Side-chain swaps in a minibinder against an RCK N-terminal domain protein

The target is an RCK N-terminal domain-containing protein from Bacillaceae: MTLPQTEDAILVCIPNEEVLLRVQSHLSDSHSCCLVSSDPQVIRALKSRGHQRVVEFGLKDEYLILQGRFMKVIVFESEIAETCTLLKVIRNSTCAPIIVAATVHGYPMRLYCTYGAKYVVYSKSSNISCLLS

The starting design is a 67-residue minibinder: LSEDLEEALELLRRFFRENLGDPDDVVYVFIRISPEDAKALRDAGVDVEEDDDGDSVSIVGDPDSFQ

Structure prediction before any mutation:
């Protein structure tokens, strides 16, 4: 008997509406993509679009309550302090490797690796679909 | 090469395949790597910017290098 393996998903953190507008066309609406945010307006927009796995959290939380296993985590950068706070919360919540998608060149990429990112990617392109698969 | 580094290189390859319409796009991947893997990248001709501490690189991807 083989257990279902569809729970190996990608965790995607969308910190604010600006990021959401940029990436929303690339987001999967299947159970293979779990979307998290600390911004209630992002949460509302994701749910209204019919995304199946949407998790809200507070920046003061110590960890996320997550179901299933994740093969990786994608964290879209916002402000430096907020991004580092989120990395700490995610690091407490899952063992999955963390990739940070930086919004500009020159942000403290080493700092994000110190907070647990496996690597940090910066691109001017809005097409980020390779990060999500 | 390490699994993390191979994943990052494959990400760069896919990124440029999917972005063929942006000829001046440059992508940076900052990653901690071993000295052995850093040497392997340089020997393979991969464009890298080494961090001041010597334990990390920024891999520089462009359409000419990663199509």
């Amino acid at each position: 008997m083989t257990l279902p393996q569809t729970e190996d998903a990608i965790l995607v953190c969308i910190p604010n509406e600006e990021v959401l507008l940029r990436v929303q066309s690339h987001l999967s609406d299947s159970h293979s993509c779990c979307l998290v945010s600390s911004d209630p307006q992002v949460i509302r927009a994701l749910k209204s679009r019919g995304h199946q796995r949407v998790v809200e959290f507070g920046l003061k939380d110590e960890y996320l309550i997550l179901q299933g296993r994740f093969m990786k985590v994608i964290v879209f950068e916002s402000e430096i302090a907020e991004t580092c706070t989120l990395l700490k919360v995610i690091r407490n919540s899952t063992c999955a490797p963390i990739i940070v998608a930086a919004t500009v060149h020159g942000y403290p990429m080493r700092l994000y690796c110190t907070y647990g990112a496996k690597y940090v990617v910066y691109s001017k392109s809005s097409n980020i679909s390779c990060l999500l698969s | 090469l390490s699994e993390d580094l191979e994943e990052a290189l494959e990400l760069l390859r896919r990124f440029f395949r999917e972005n063929l319409g942006d000829p001046d796009d440059v992508v940076y991947v900052f990653i901690r790597i071993s000295p052995e893997d850093a040497k392997a990248l340089r020997d393979a001709g991969v464009d890298v910017e080494e961090d001041d501490d010597g334990d990390s690189v920024s891999i520089v991807g462009d359409p000419d290098s990663f199509q």

The site centres on a target strand, Y119 to S123, flanked by one helix carrying M109, R110 and C113 and another carrying C130 and L131. The binder pairs its first strand with the target strand and lays its first helix across Y119, V121 and C130. Its acidic side chains meet the target's K118 and R110. Every residue named here with a number above 67 belongs to the target, and the rest belong to the binder.

All structures and outcomes here are computed predictions, untested by experiment. Each step makes one or more swaps in the current lead, the best design so far, and is judged against it.

With F30->V, the binder is predicted to grip the target far worse. In the first strand, F30 rests against the target's M109, R110 and C113. Valine keeps the backbone hydrogen bond to V120 but no longer reaches C113, and binder D55 loses its salt bridge to R110. The short side chain probably leaves this surface underfilled.

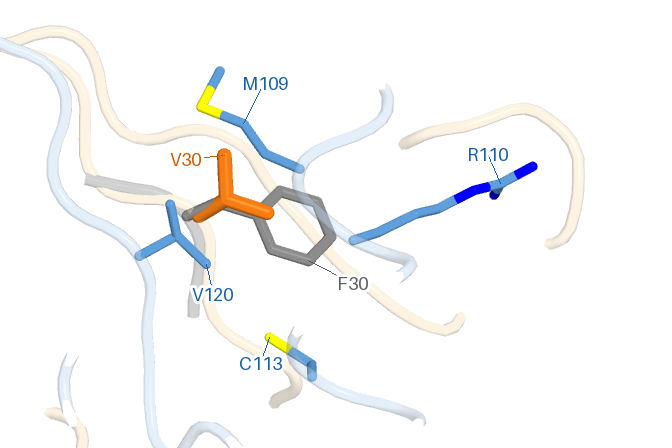
F30->V beside target M109, R110, C113 and V120, with the old side chain gray, the new one orange and target residues blue. Dashes in these pictures mark polar contacts in a single prediction; the description keeps to bonds found in a majority of the models.

Under E18->Q, the predicted affinity hardly moves. E18, in the first helix, makes hydrogen bonds to target N127, S129 and C130, whereas glutamine only grazes C130. Those bonds may be worth little, or a new backbone bond between binder V26 and target K124 may compensate. The current lead keeps E18.

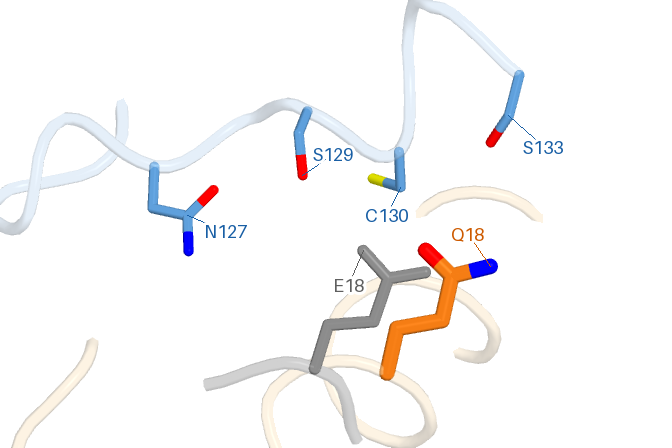
E18->Q with target N127, S129, C130 and S133.

The D4->S variant is about level with the current lead in predicted binding. Serine, early in the first helix, still lies against target K118 but gives up the salt bridge. That charge pair appears dispensable, perhaps because binder E7 also pairs with K118. The swap is not kept.

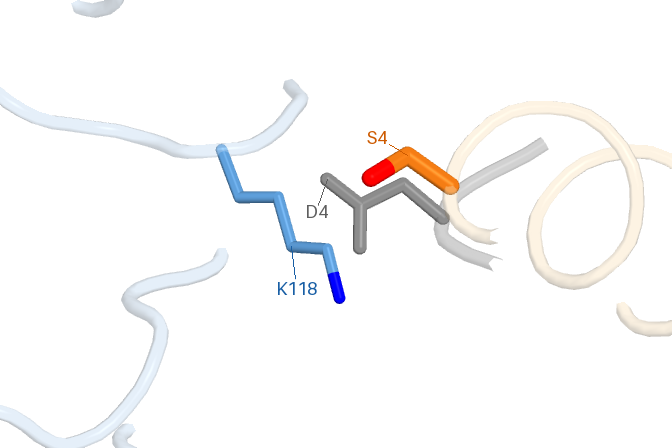
D4->S next to target K118.

On this prediction, L11->F + F15->W + N19->R would leave binding about the same. In the first helix, F11 retains target V121, C130 and L131 but loses Y119, while W15 adds N127 to its contacts with S123 and C130. In the following loop, R19 lets go of S125 and N127. Larger hydrophobic side chains seem to fit, though gains and losses could be cancelling. None is carried forward.

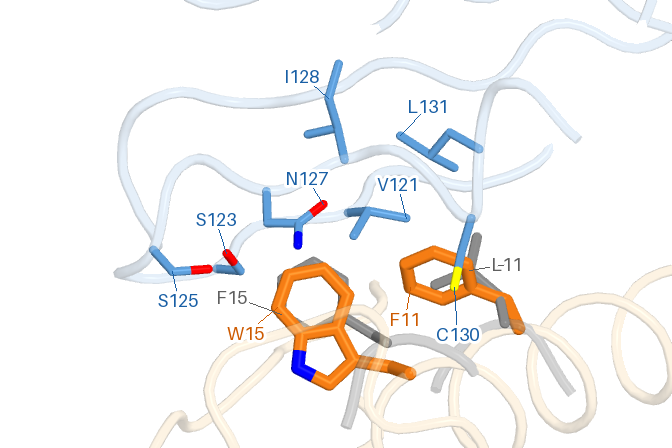
L11->F and F15->W among target V121, S123, N127, C130 and L131.

With F30->L, the modelled grip on the target is worse. Leucine touches the same three target residues as phenylalanine and keeps the backbone bond, so the contacts alone do not explain the drop. A flat aromatic ring plausibly covers this patch better than a branched side chain.

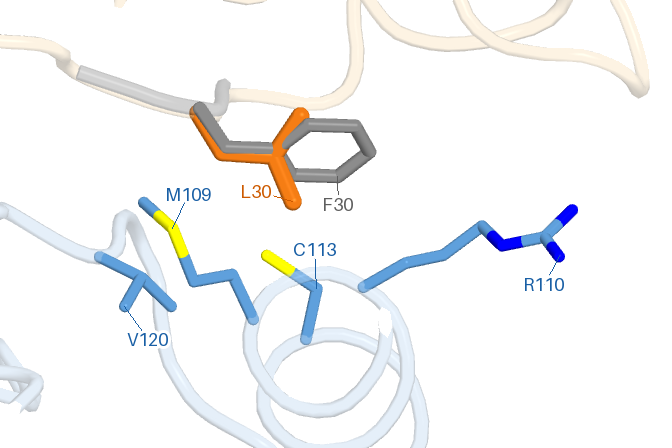
F30->L against target M109, R110, C113 and V120.

Under D4->V + A8->D + R14->L, the computed affinity moves sharply downward. All three lie in the first helix. V4 nearly loses target K118, while D8 forms a salt bridge with it but brings a charge against Y119. L14 still touches C130 but cannot make arginine's hydrogen bonds to the C130 backbone and S133. Either partly burying a charge or losing those bonds could be costly, and this step cannot separate them.

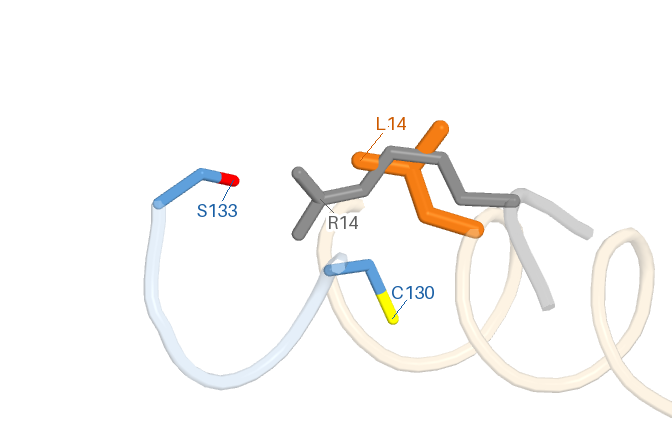
R14->L near target C130 and S133.

The D25->H variant is predicted to be a far weaker binder than the current lead. The loop residue D25 only brushes target S123, K124 and S125, and histidine makes no lasting contact. Elsewhere, binder D55 and S56 lose their bonds to R110. Such light local contacts do not account for so large a loss; aspartate may help shape the loop.

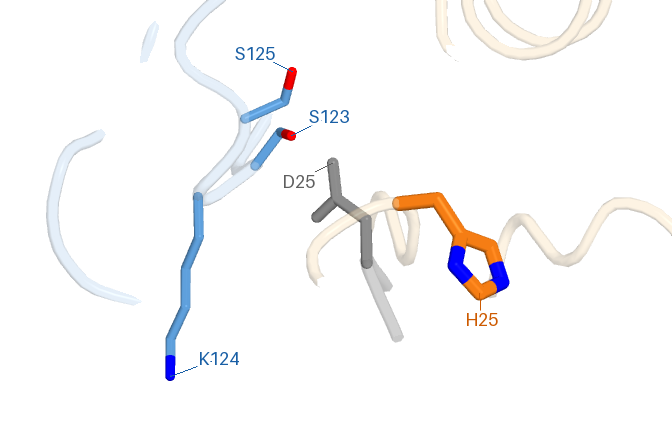
D25->H alongside target S123, K124 and S125.

On this prediction, L11->R would make binding much weaker. Leucine sits in a hydrophobic patch formed by target Y119, V121, C130 and L131. The variant cannot be placed reliably on the target, so its contacts are unknown. The likely difficulty is the cost of stripping water from a charged group to fit it among nonpolar neighbours.

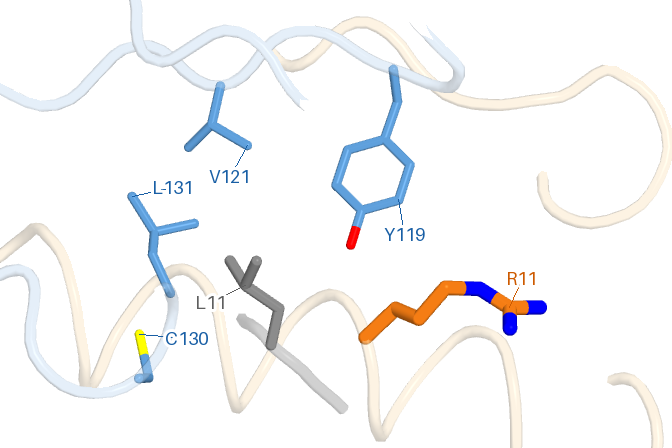
L11->R, with the variant laid onto the earlier design's pose, among target Y119, V121, C130 and L131.

With D4->N + L11->I + V29->A, the binder is expected to grip far worse. N4 drops the salt bridge to target K118, I11 merely skims the patch that leucine filled, and A29 in the first strand gives up valine's packing against Y119 and V121. Since serine is tolerated at position 4, thinner hydrophobic packing at 11 and 29 is the likelier cause.

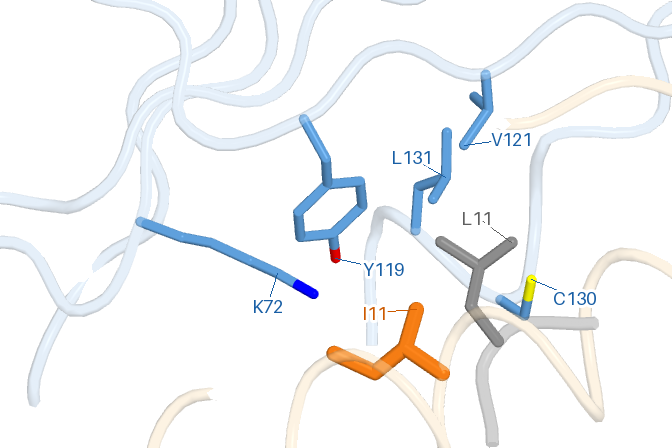
L11->I with target K72, Y119, V121, C130 and L131.

Under R14->P, the predicted affinity falls steeply. The hydrogen bonds to target C130 and S133 disappear, leaving only a faint touch on C130. Proline also lacks the backbone NH that a helix needs and may distort this one, which would fit binder D4 losing K118 and L11 losing V121.

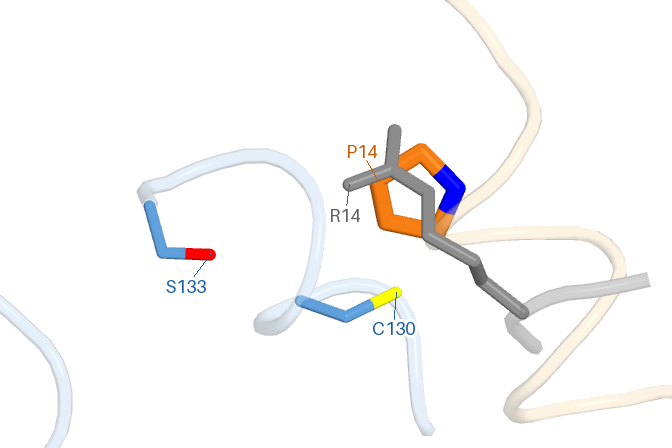
R14->P beside target C130 and S133.

The F15->V + R32->F + D53->R variant is a stronger predicted binder than the current lead. V15 loses most of phenylalanine's contact with target S123 and C130. In the first strand, F32 replaces a positive charge near target R110 with a ring that lies against R110 and C113. In a loop, R53 still touches R110 but trades a salt bridge for a like-charge approach. F32 looks the most favorable chemically, though no swap is isolated. Binder D25 and V26 also gain hydrogen bonds to the backbone of S125 and K124, respectively. All three swaps pass into the current lead.

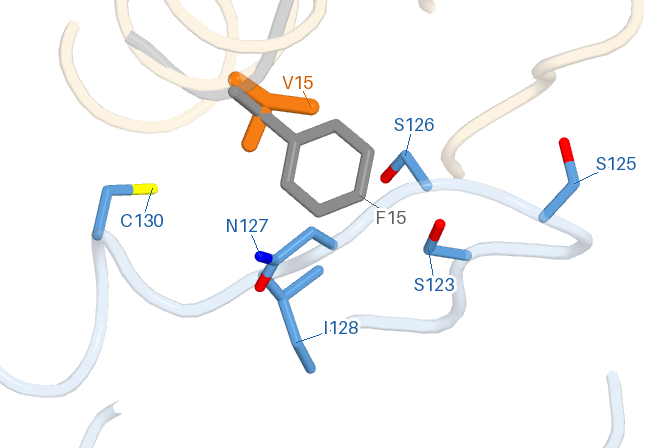
F15->V with target S123, S125, N127, I128 and C130.

On this prediction, F30->Y would make little difference to binding. Tyrosine preserves the ring's contacts with target M109, R110 and C113 and adds a hydrogen bond to R110 without evident benefit. Taken with valine and leucine, this suggests that the ring is what counts. F30 stays.

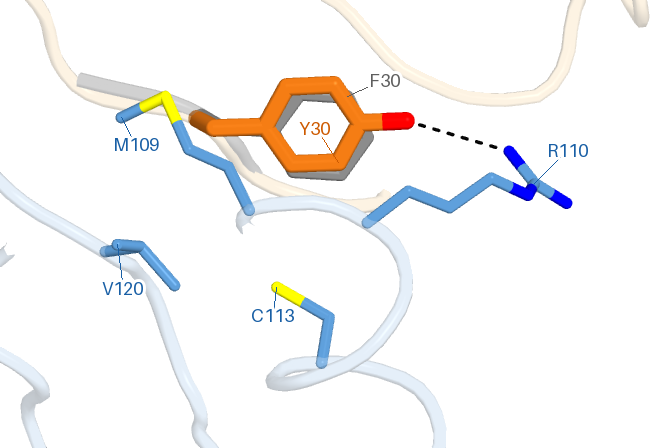
F30->Y against target M109, R110, C113 and V120.

With N19->T + I31->G + R53->E, the modelled grip is far worse. T19 loses only a marginal touch on target N127, and E53 restores a salt bridge to R110. G31, however, removes the side chain that rested on Y119 and makes the pairing strand more flexible. Glycine is the main suspect, although it is not tested alone.

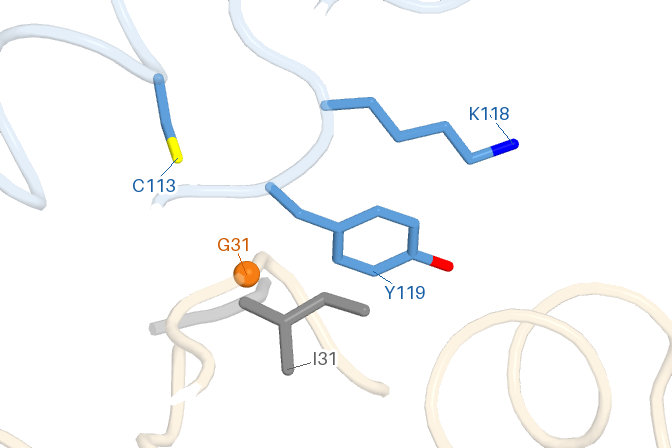
I31->G near target C113, K118 and Y119.

Under E7->M + E18->L + R53->W, the computed affinity moves downward. In the first helix, M7 keeps contact with target Y119 and reaches P97 but forfeits the salt bridge to K118. L18 has no stable partner, and W53 lies against R110 without the charge repulsion. The lost salt bridge may outweigh that relief, but the blame cannot be assigned to one swap.

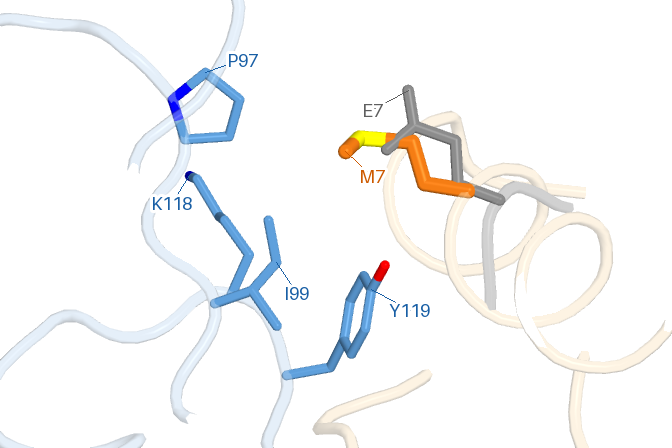
E7->M among target P97, I99, K118 and Y119.

The D24->G variant is predicted to bind more strongly than the current lead. Neither residue at this loop position holds a contact with the target, yet nearby binder D22 now hydrogen-bonds to S125 and N127. Glycine allows backbone angles that other residues disfavor, so it may let the loop settle against the target. The swap joins the current lead.

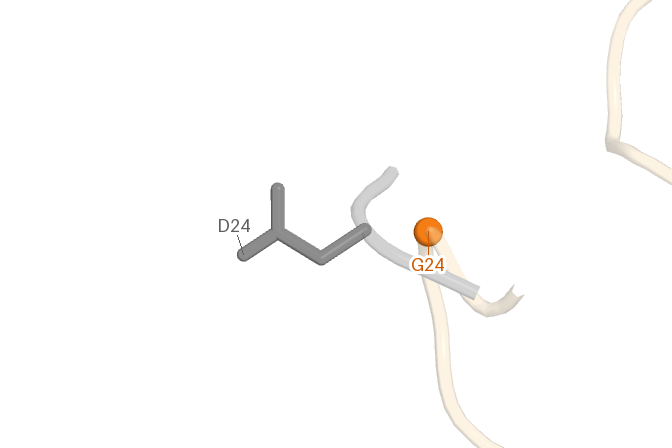
D24->G, with the old binder laid onto the new pose and no target residue close enough to draw.

On this prediction, L11->I + F30->Y + K39->R would make binding much weaker. I11 touches target Y119 in place of V121, C130 and L131, and binder D22 loses its new bonds. Y30 keeps the ring's usual contacts, while R39 in the second helix, like the lysine before it, has no steady target partner. Tyrosine alone is neutral in the earlier background, so suspicion again falls on isoleucine, whose branch close to the backbone may fit poorly here.

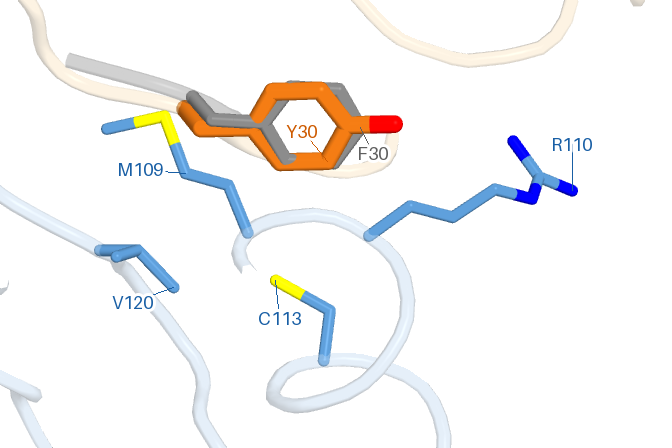
F30->Y with target M109, R110, C113 and V120.

With I31->M, the binder is predicted to grip the target worse. Methionine still rests on target Y119, and binder D4 and E7 gain hydrogen bonds to that residue, but L11 loses C130 and D22 loses its bond to S125. The stiffer, strand-favoring isoleucine may hold the interface in better alignment.

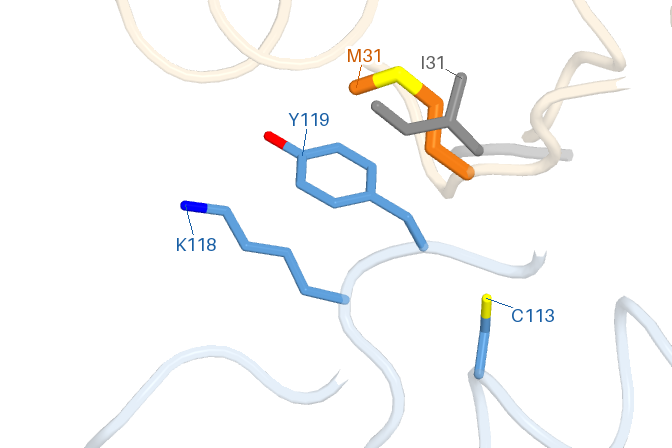
I31->M beside target C113, K118 and Y119.

Under D4->S, now made in the updated lead, the predicted affinity stays about where it is. Serine again keeps contact with target K118 without the salt bridge, supporting the view that this pair adds little. D4 is retained.

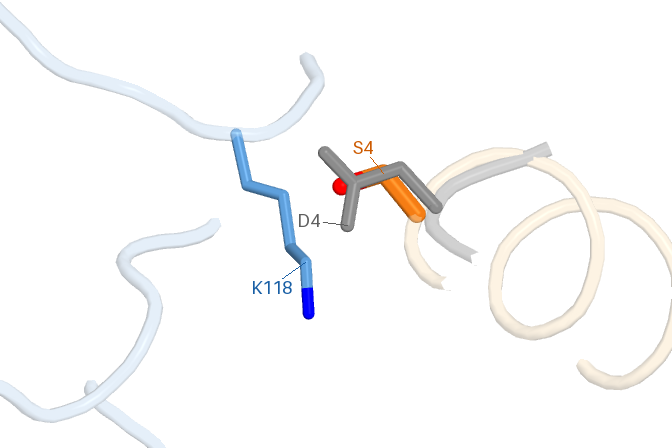
D4->S with target K118.

The best design overall carries F15->V + D24->G + R32->F + D53->R and is predicted to bind better than the start, with a confidently modelled interface: LSEDLEEALELLRRVFRENLGDPGDVVYVFIFISPEDAKALRDAGVDVEEDDRGDSVSIVGDPDSFQ

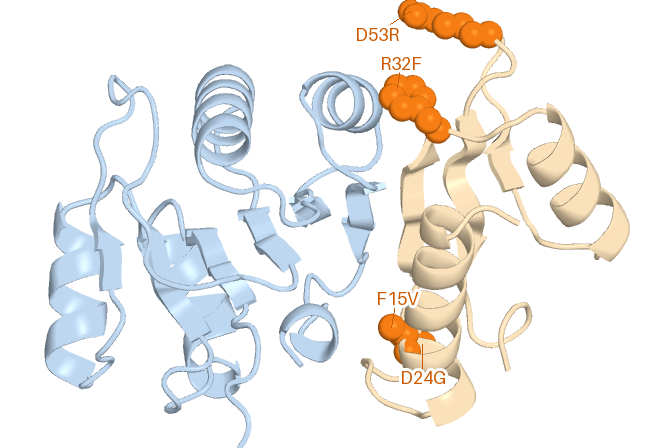
The final complex, with the target pale blue, the binder pale orange and the side chains that differ from the start as orange spheres.

For this target, the predictions favor a binder strand whose backbone pairs with V120, Y122 and K124 through positions 30, 28 and 26. Position 30 does best with an aromatic ring, phenylalanine or tyrosine, against M109, R110 and C113. Isoleucine suits position 31 against Y119, and combined swaps suggest valine at 29 and phenylalanine rather than arginine at 32.

In the first helix, they favor leucine at 11, or possibly phenylalanine, over V121, C130 and L131, and arginine at 14 for hydrogen bonds to C130 and S133. An acid at 7 may be useful opposite K118, while D4 and E18 tolerate neutral polar replacements. In the loop before the strand, they favor glycine at 24 and aspartate at 25, with D22 and D25 bonding to the target around S125. The changes to avoid, on these predictions, are arginine and probably isoleucine at 11, proline at 14, histidine at 25, smaller aliphatic side chains at 30, and methionine or probably glycine at 31.